# An antibody on the helices of HPr, one trial at a time

The starting design is an antibody Fv that sits across a largely helical face of the phosphocarrier protein HPr from Bacillota.

HPr sequence: MIQAIVEITNNEGLHARPASDFSKTSMKYKSEIKVYKNNEEKAYNPKSILSVMSMGAVKGDVLRIEASGEDEAAAIEGLKTILENCNK

Starting design: VH: QVQLVQSGAEVKKPGASVKVSCKASGYISSLDIFNWMRQAPGQGLEWMGWITPYGGTTKYADKFQGRVTFTLDTSISTAYMELSRLRSDDTAVYYCAREYLLFGVIDYWGQGTLVTVSS VL: DVVMTQSPLSLPVTLGQPASISCRSSQSLLDPFLIDDLHWYLQKPGQSPQLLIYKVSNRFSGVPDRFSGSGSGTDFTLKISRVEAEDVGVYYCMQDLQDTYTFGQGTKLEIK

A model of the two together, with the target as the first chain:
Amino acid sequence: MIQAIVEITNNEGLHARPASDFSKTSMKYKSEIKVYKNNEEKAYNPKSILSVMSMGAVKGDVLRIEASGEDEAAAIEGLKTILENCNK
Amino acid sequence: QVQLVQSGAEVKKPGASVKVSCKASGYISSLDIFNWMRQAPGQGLEWMGWITPYGGTTKYADKFQGRVTFTLDTSISTAYMELSRLRSDDTAVYYCAREYLLFGVIDYWGQGTLVTVSS
Amino acid sequence: DVVMTQSPLSLPVTLGQPASISCRSSQSLLDPFLIDDLHWYLQKPGQSPQLLIYKVSNRFSGVPDRFSGSGSGTDFTLKISRVEAEDVGVYYCMQDLQDTYTFGQGTKLEIK
Repeated sequence: MIQAIVEITNNEGLHARPASDFSKTSMKYKSEIKVYKNNEEKAYNPKSILSVMSMGAVKGDVLRIEASGEDEAAAIEGLKTILENCNK
Repeated sequence: QVQLVQSGAEVKKPGASVKVSCKASGYISSLDIFNWMRQAPGQGLEWMGWITPYGGTTKYADKFQGRVTFTLDTSISTAYMELSRLRSDDTAVYYCAREYLLFGVIDYWGQGTLVTVSS
Repeated sequence: DVVMTQSPLSLPVTLGQPASISCRSSQSLLDPFLIDDLHWYLQKPGQSPQLLIYKVSNRFSGVPDRFSGSGSGTDFTLKISRVEAEDVGVYYCMQDLQDTYTFGQGTKLEIK
């Protein structure tokens, strides 16, 4: 298991297209993936588009992404990159 | 713009295997997903599957599961598709194509590799 | 499996006239973020396919504005406002909603 932490800095938050891309990218990986918002107990499943929608990340939210599995390193790199591109 | 250059045409007998290469211009990034398609003479496009860089996660279309293998050598920016137990109906042009994660779509294709399977 | 069905399969067109190609999916391509994962490719004679339109209506770099896409859910349309000689080829719709992808059968556009 490895993790990455990304703060959402885009004024629109994790909005429509970046949120969809985040979820669809997570589906490329076999690893189990969990996302935690602001150290809350609820784990979001990025492989579920509805879960990403319910997370509703906004500017200032801190997302912790955990990946566990054979491709965990690739999963973290891909998902982190999507979120960093959102912040641009 | 990304360029994908594939290996040359091949003629194979039924029962053999073929390995097609696809070299990308520049380095393969963690954002590049490599897809493989084929097109039989006079027919439409058929998706065969994809491979992720780094970790080499693969998805194969059900039709090809068990006969196809994708590999990736990031040190030479080259993806490979190997199809085994060839049949005459595997005669086709085989394409590699890049899917770019930030666009979420396949955007650039190789020139294609004709594989002819005949006795 | 998502089945993509194109209509027509053969499309003879007079130069300078409009053309329209339909694509229907066996299930909705619309995600909860209102993004449809439907794309259009052109394969010119003797060439590899090239991306024209992605996510329904977005023209790829270098694609002329006479090409436009529309639709949602299960019904999608590619339009060419005025057909030029360079537009000859086979047009494919493709879906990549989940981790398996499928193409339509193709529509062969020819100048009559």

HC and LC mark the antibody's heavy and light chains, and numbering runs sequentially along each chain. Every structure here, like every gain, loss or tie, comes from computation rather than measurement.

In CDR-L1, LC Pro32 and Phe33 lie against a nonpolar patch around HPr Ile49 and Met53, while LC Asp31 and Asp37 form salt bridges with HPr Lys24. HC Trp50, HC Glu99 and LC Tyr101 gather around HPr Lys28. HC Leu31 and Leu102 rest on the helix carrying HPr Thr81, Ile82 and Asn85.

## CDR-L1 and the other contact loops

Trial 1, LC P32V/Y101D, ranks level with the start. In CDR-L1, valine keeps the proline's contacts with HPr Ile49 and Met53 but not Leu50. In CDR-L3, aspartate gives up the tyrosine's hydrogen bond to HPr Lys28 and finds no lasting partner. The mutations may each be neutral or may cancel out, and the start remains the current lead.

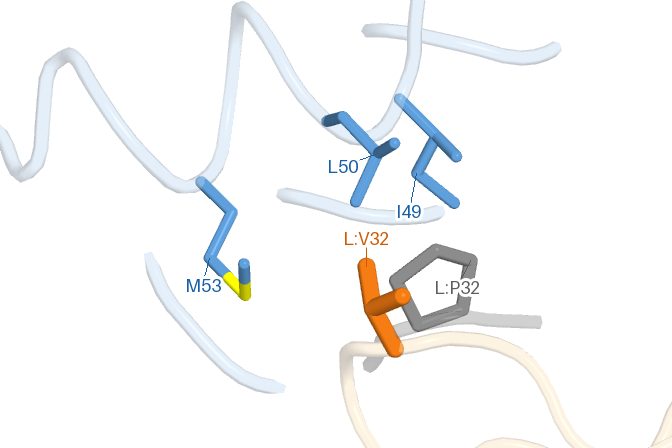
LC P32V beside HPr Ile49, Leu50 and Met53, with the old side chain in gray, the new one in orange and target residues in blue. Each close-up shows one of several predicted models, with close polar atoms joined by dashes; the description keeps to bonds found in a majority of the models.

Trial 2 pairs HC S30A with LC P32V and scores above the start. The serine in CDR-H1 only grazes HPr Glu77, whereas alanine settles against Ala74 and Glu77 and makes a backbone hydrogen bond to Tyr29. LC Val32 behaves as before, and HC Glu99 loses its salt bridge to HPr Lys28. Shedding a hydroxyl may let CDR-H1 sit closer to the helix, though neither mutation is tested alone. Both carry forward.

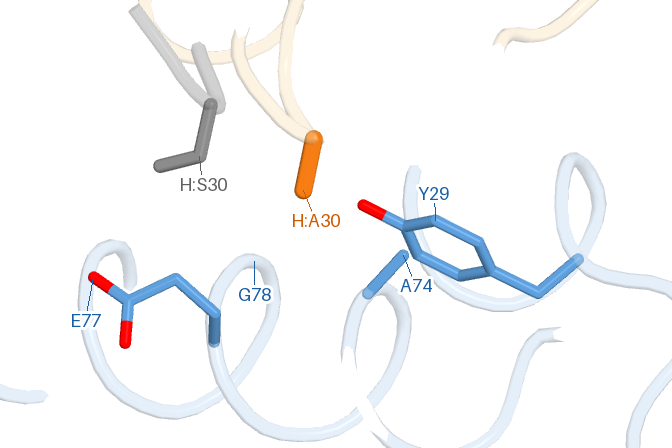
HC S30A with HPr Tyr29, Ala74, Glu77 and Gly78.

Trial 3, LC D31Q, ranks far lower than the current lead. The aspartate hydrogen-bonds to HPr Ser20, touches Ile49 and pairs with the positive Lys24. With the longer, uncharged glutamine, the antibody cannot be placed reliably, which suggests that a short acid helps anchor CDR-L1.

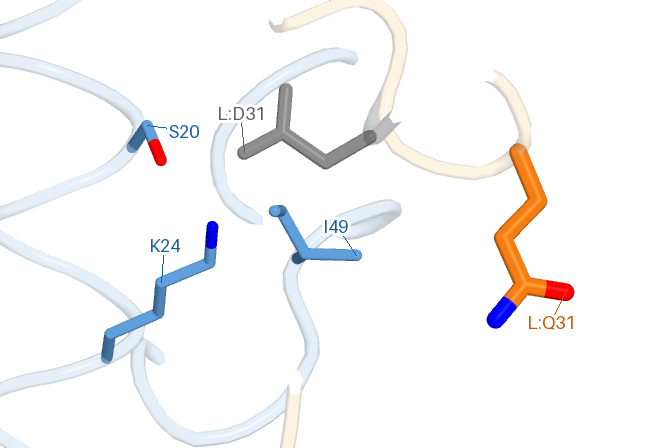
LC D31Q, overlaid on the earlier design's pose, with HPr Ser20, Lys24 and Ile49.

In trial 4, LC F33M is expected to hurt badly. The phenylalanine nestles among HPr Ala16, Ala19, Ser20, Ile49, Val52 and Met53, while the variant has no dependable pose. Methionine is also nonpolar, but its flexible chain probably fills this space less well than a flat ring.

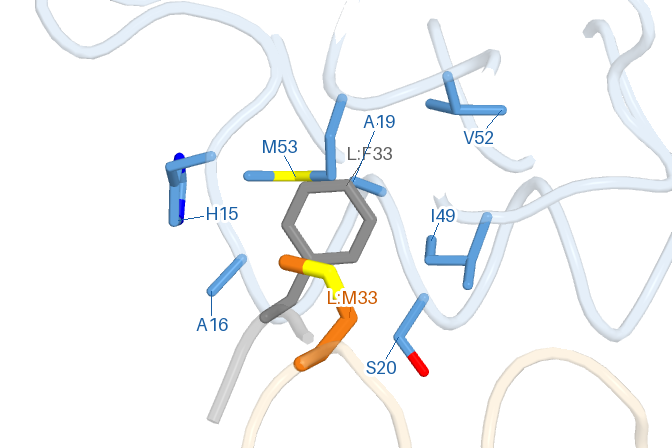
LC F33M among HPr His15, Ala16, Ala19, Ser20, Ile49, Val52 and Met53.

Trial 5, LC F33W/L97F, scores far below the current lead. It enlarges both that ring and a CDR-L3 leucine that just brushes HPr Lys24. Crowding is plausible, but the resulting structure is too uncertain to show it.

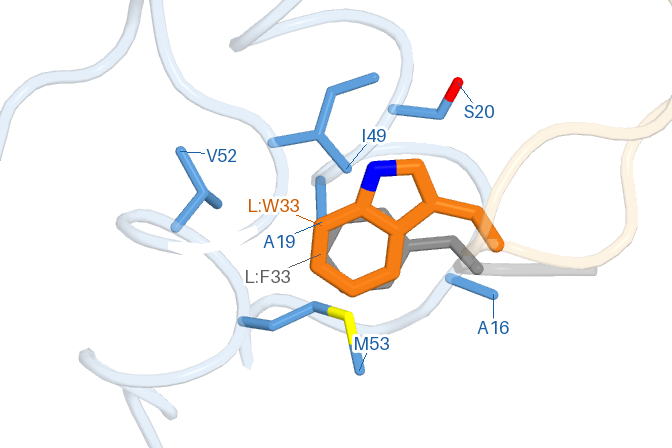
LC F33W among HPr Ala16, Ala19, Ser20, Ile49, Val52 and Met53.

## Around HPr Lys28 and Lys30

Trial 6, HC I33E in CDR-H1, is inferior by the score. Isoleucine hardly reaches HPr Lys28, and glutamate forms a salt bridge with it. However, LC Asp31 loses its packing against HPr Lys24 and Ile49. The new ion pair may not repay that disturbance, or the cost of stripping water from a charged group.

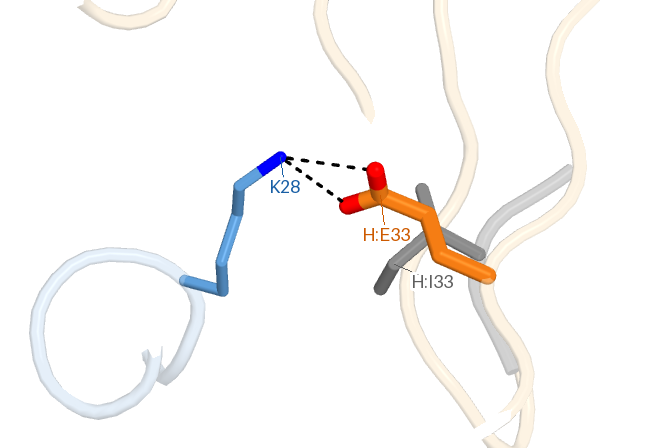
HC I33E next to HPr Lys28.

Trial 7, HC T57N in CDR-H2, ranks higher than the current lead. Like threonine, asparagine leans on HPr Lys30, but it adds a hydrogen bond to the backbone of Lys28. Its amide extends farther than a threonine hydroxyl, which likely makes the bond possible. HC Leu102 also gains a backbone hydrogen bond to HPr Arg17. The mutation joins the current lead.

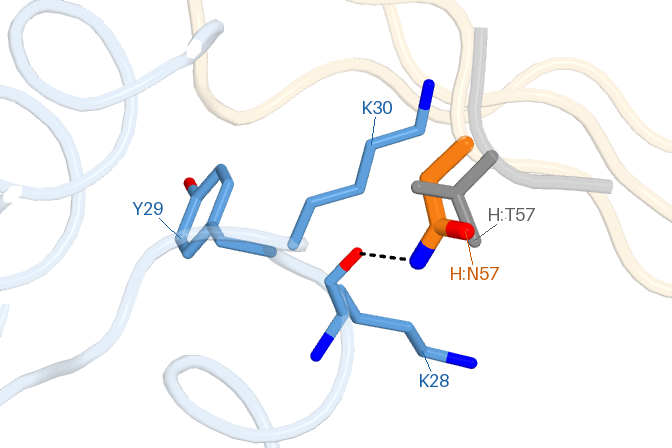
HC T57N with HPr Lys28, Tyr29 and Lys30.

Trial 8 combines HC G55E with LC Y101N and is far inferior by the score. The CDR-H2 glycine's backbone hydrogen bond to HPr Lys30 gives way to a glutamate pressed against HPr Glu70, where the like charges presumably repel. Meanwhile, LC Asn101 drops the tyrosine's bond to HPr Lys28. Either mutation could be responsible.

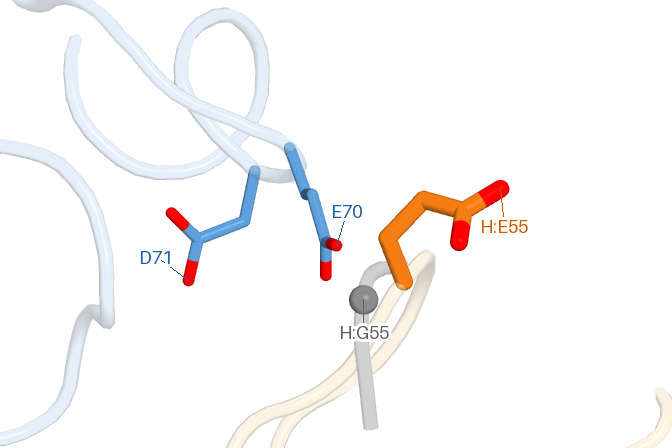
HC G55E beside HPr Glu70 and Asp71.

LC Y101R, in trial 9, is expected to hurt greatly. A hydrogen-bond partner for HPr Lys28 becomes a neighboring positive charge, and HC Ala30, Leu31 and Tyr54 lose contacts too. Since trial 1 removes the same hydrogen bond at no net cost, repulsion and the wider disruption seem the likelier causes.

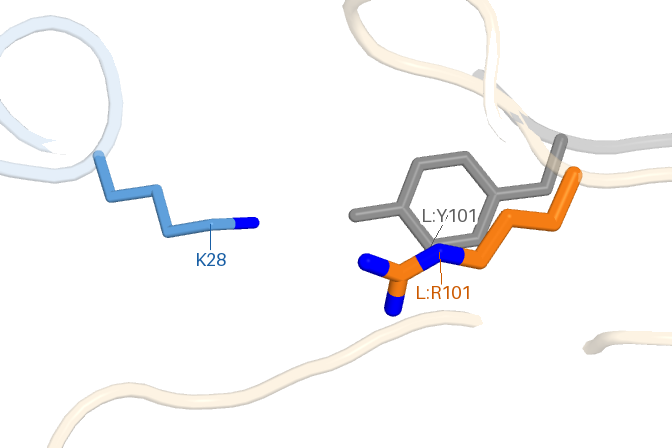
LC Y101R next to HPr Lys28.

## The nonpolar pocket and its rim

Trial 10, LC F33L, scores far below the current lead. Leucine keeps most of the ring's contacts but misses HPr Val52, and HC Leu102 and Phe103 lose their backbone hydrogen bonds to HPr Arg17. An underfilled pocket may unsettle CDR-H3 as well as CDR-L1.

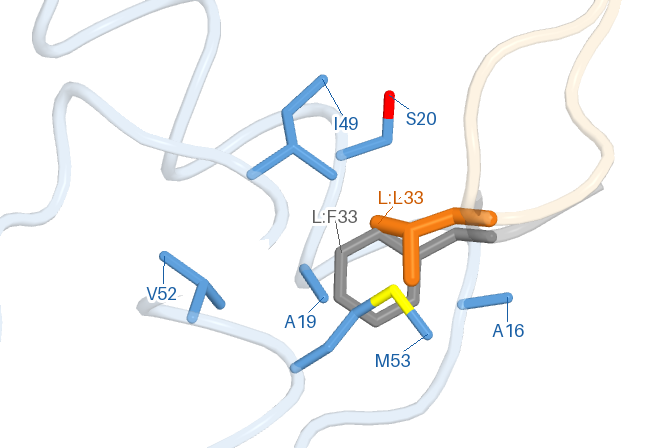
LC F33L among HPr Ala16, Ala19, Ser20, Ile49, Val52 and Met53.

Trial 11, HC W50D with LC F33D, ranks much lower. Small acids replace both the CDR-H2 tryptophan lying against HPr Lys28 and the pocket's phenylalanine, and no trustworthy complex emerges. Lost aromatic surface and a charge facing nonpolar residues are both plausible causes.

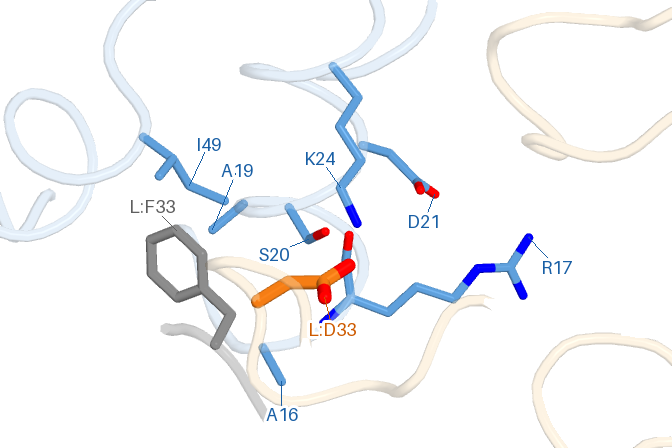
LC F33D, overlaid on the earlier design's pose, with HPr Ala16, Arg17, Ala19, Ser20, Asp21, Lys24 and Ile49.

In trial 12, LC I35G/L97I is far inferior by the score. The CDR-L1 isoleucine covers HPr Ala16, Arg17 and Ser20, whereas glycine holds on to nothing, and LC Ile97 lacks the leucine's faint contact with HPr Lys24. The whole antibody shifts, and HC Ala30 loses its hold. Removing a side chain and loosening the loop could explain this, though the two mutations are not separated.

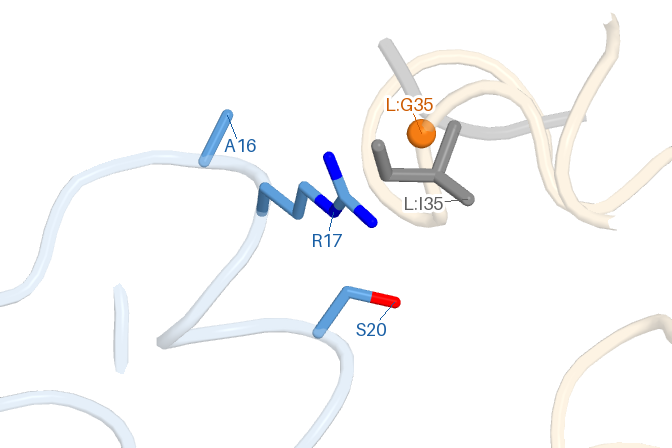
LC I35G with HPr Ala16, Arg17 and Ser20.

Trial 13, LC V32F/Y54Q, scores below the current lead. Phenylalanine keeps the valine's contact with HPr Ile49 but trades Met53 for Leu50. At LC framework position 54, tyrosine and glutamine both merely skim HPr Arg17. LC Asp31 and Ile35 lose some packing, perhaps because the larger ring nudges their loop, but the framework mutation may contribute.

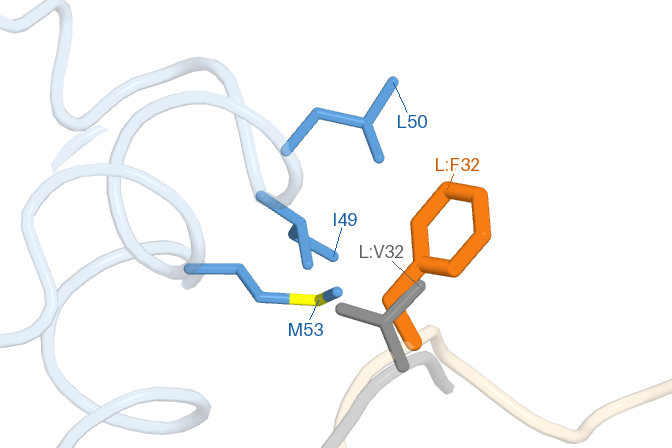
LC V32F beside HPr Ile49, Leu50 and Met53.

## CDR-H1 and CDR-L1 along the helices

Trial 14, HC L31T in CDR-H1, is expected to hurt. Leucine spans HPr Gly78 and Thr81, while threonine reaches only Thr81, and neighboring HC Ala30 loses its hydrogen bond to HPr Tyr29. A glycine leaves a hollow on a helix, which a longer nonpolar side chain probably fills better.

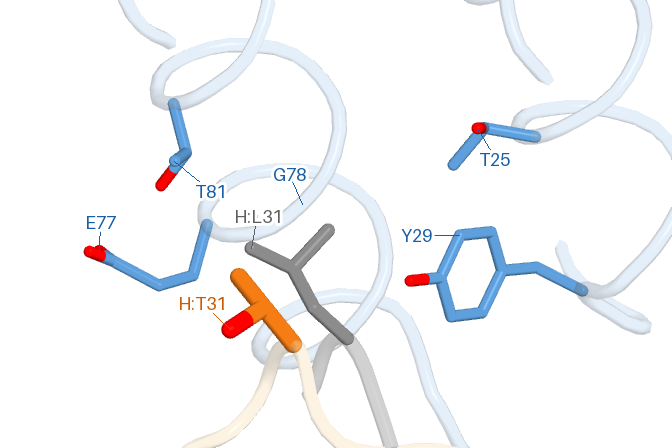
HC L31T with HPr Thr25, Tyr29, Glu77, Gly78 and Thr81.

Trial 15, HC L31R with LC F33R, ranks far lower than the current lead. Long, charged side chains replace the nonpolar ones over HPr Gly78 and in the pocket, leaving no convincing pose. Neither site seems suited to burying a charge, though their shares of the loss are unknown.

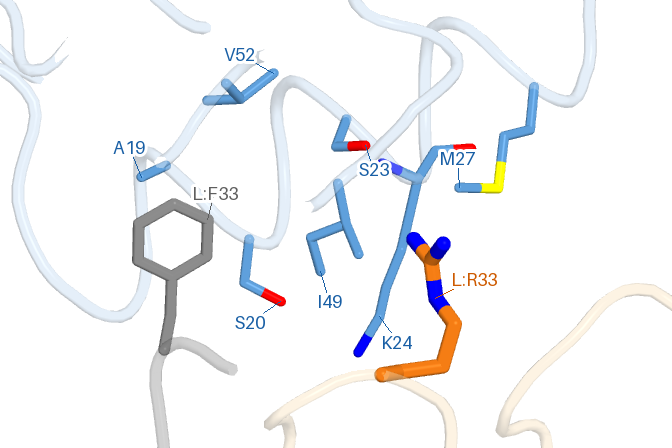
LC F33R, overlaid on the earlier design's pose, with HPr Ala19, Ser20, Ser23, Lys24, Met27, Ile49 and Val52.

In trial 16, LC I35T is inferior by the score. Threonine stays against HPr Arg17 and adds a hydrogen bond to Ser20, but forfeits the isoleucine's packing on Ala16 and Ser20. Nonpolar coverage appears to be worth more here than the new polar bond.

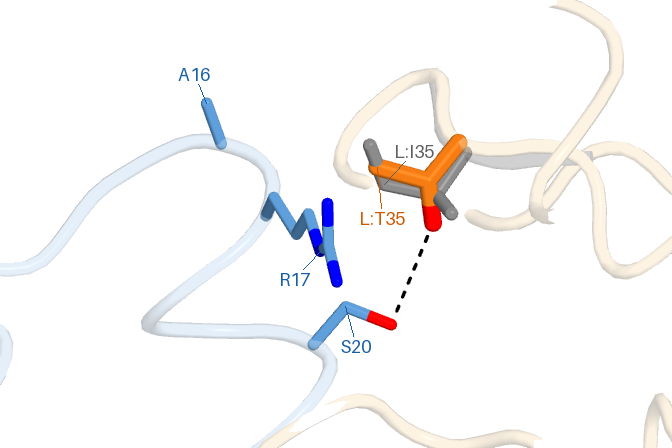
LC I35T with HPr Ala16, Arg17 and Ser20.

Trial 17, LC F33W on its own, scores far below the current lead. Tryptophan touches the same HPr residues as phenylalanine, yet LC Asp31 lets go of HPr Ile49, LC Ile35 leaves HPr Ala16, and HC Leu102 loses its bond to HPr Arg17. The bigger ring seems to fit only at the expense of other contacts.

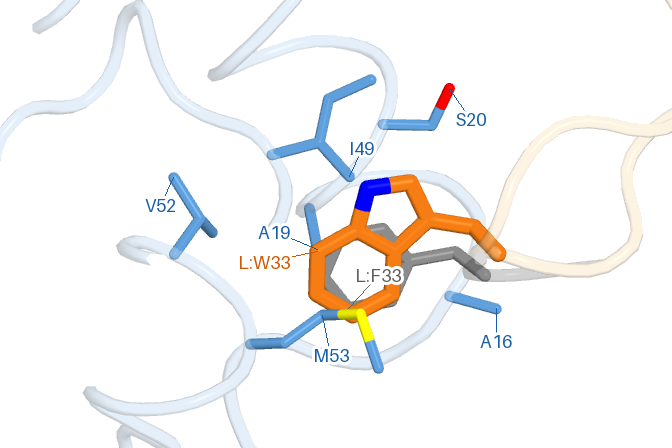
LC F33W with HPr Ala16, Ala19, Ser20, Ile49, Val52 and Met53.

Trial 18, HC I33V, is superior by the score and is kept. In the current lead, this CDR-H1 isoleucine has no persistent contact with HPr, and valine, one carbon smaller, only grazes Lys28. These contacts do not explain the gain.

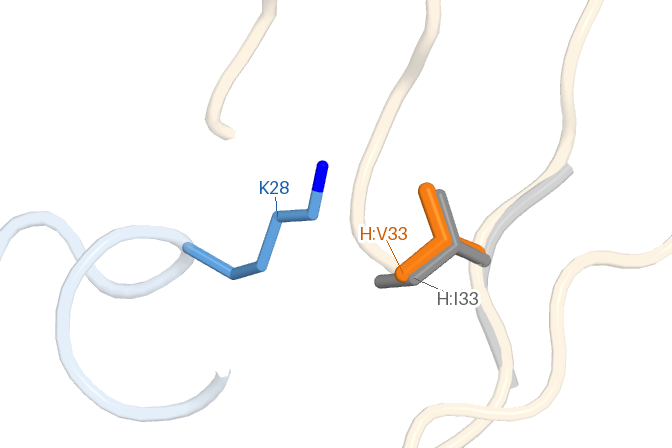
HC I33V next to HPr Lys28.

## The interface as a whole

The best design overall comes from trial 18. It carries HC S30A/I33V/T57N and LC P32V, ranks far higher than the start, and has a confidently predicted interface.

Final design: VH: QVQLVQSGAEVKKPGASVKVSCKASGYISALDVFNWMRQAPGQGLEWMGWITPYGGNTKYADKFQGRVTFTLDTSISTAYMELSRLRSDDTAVYYCAREYLLFGVIDYWGQGTLVTVSS VL: DVVMTQSPLSLPVTLGQPASISCRSSQSLLDVFLIDDLHWYLQKPGQSPQLLIYKVSNRFSGVPDRFSGSGSGTDFTLKISRVEAEDVGVYYCMQDLQDTYTFGQGTKLEIK

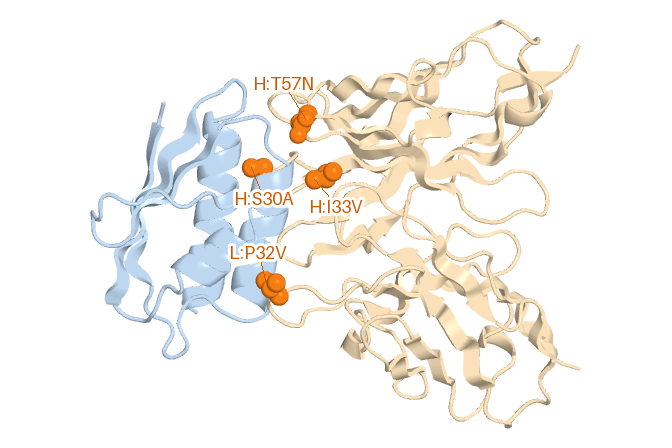
The final complex, with HPr in pale blue, the antibody in pale orange and side chains that differ from the start as orange spheres.

On the light chain, the predictions favor phenylalanine at 33, in the pocket between HPr Ala16 and Met53. Every replacement tried, even a nonpolar one, ranks far lower. Around it they favor a short acid at LC 31 for HPr Ser20 and Lys24, and a branched nonpolar residue at LC 35. The top design also has a compact valine at LC 32 and keeps LC Asp37 paired with HPr Lys24.

On the heavy chain, the favored design has a small alanine at 30 and a leucine at 31 against the helix bearing HPr Gly78, valine at 33, and asparagine at 57 to reach the target's backbone. CDR-H3 holds HPr Arg17 through backbone hydrogen bonds. HPr Lys28 is cradled by the ring of HC Trp50, a salt bridge from HC Glu99 and a hydrogen bond from LC Tyr101.

The predictions argue against placing a positive charge beside HPr Lys28, and possibly a negative one beside Glu70. They also disfavor resizing or charging the pocket residue, and exchanging good nonpolar packing for an extra hydrogen bond or salt bridge.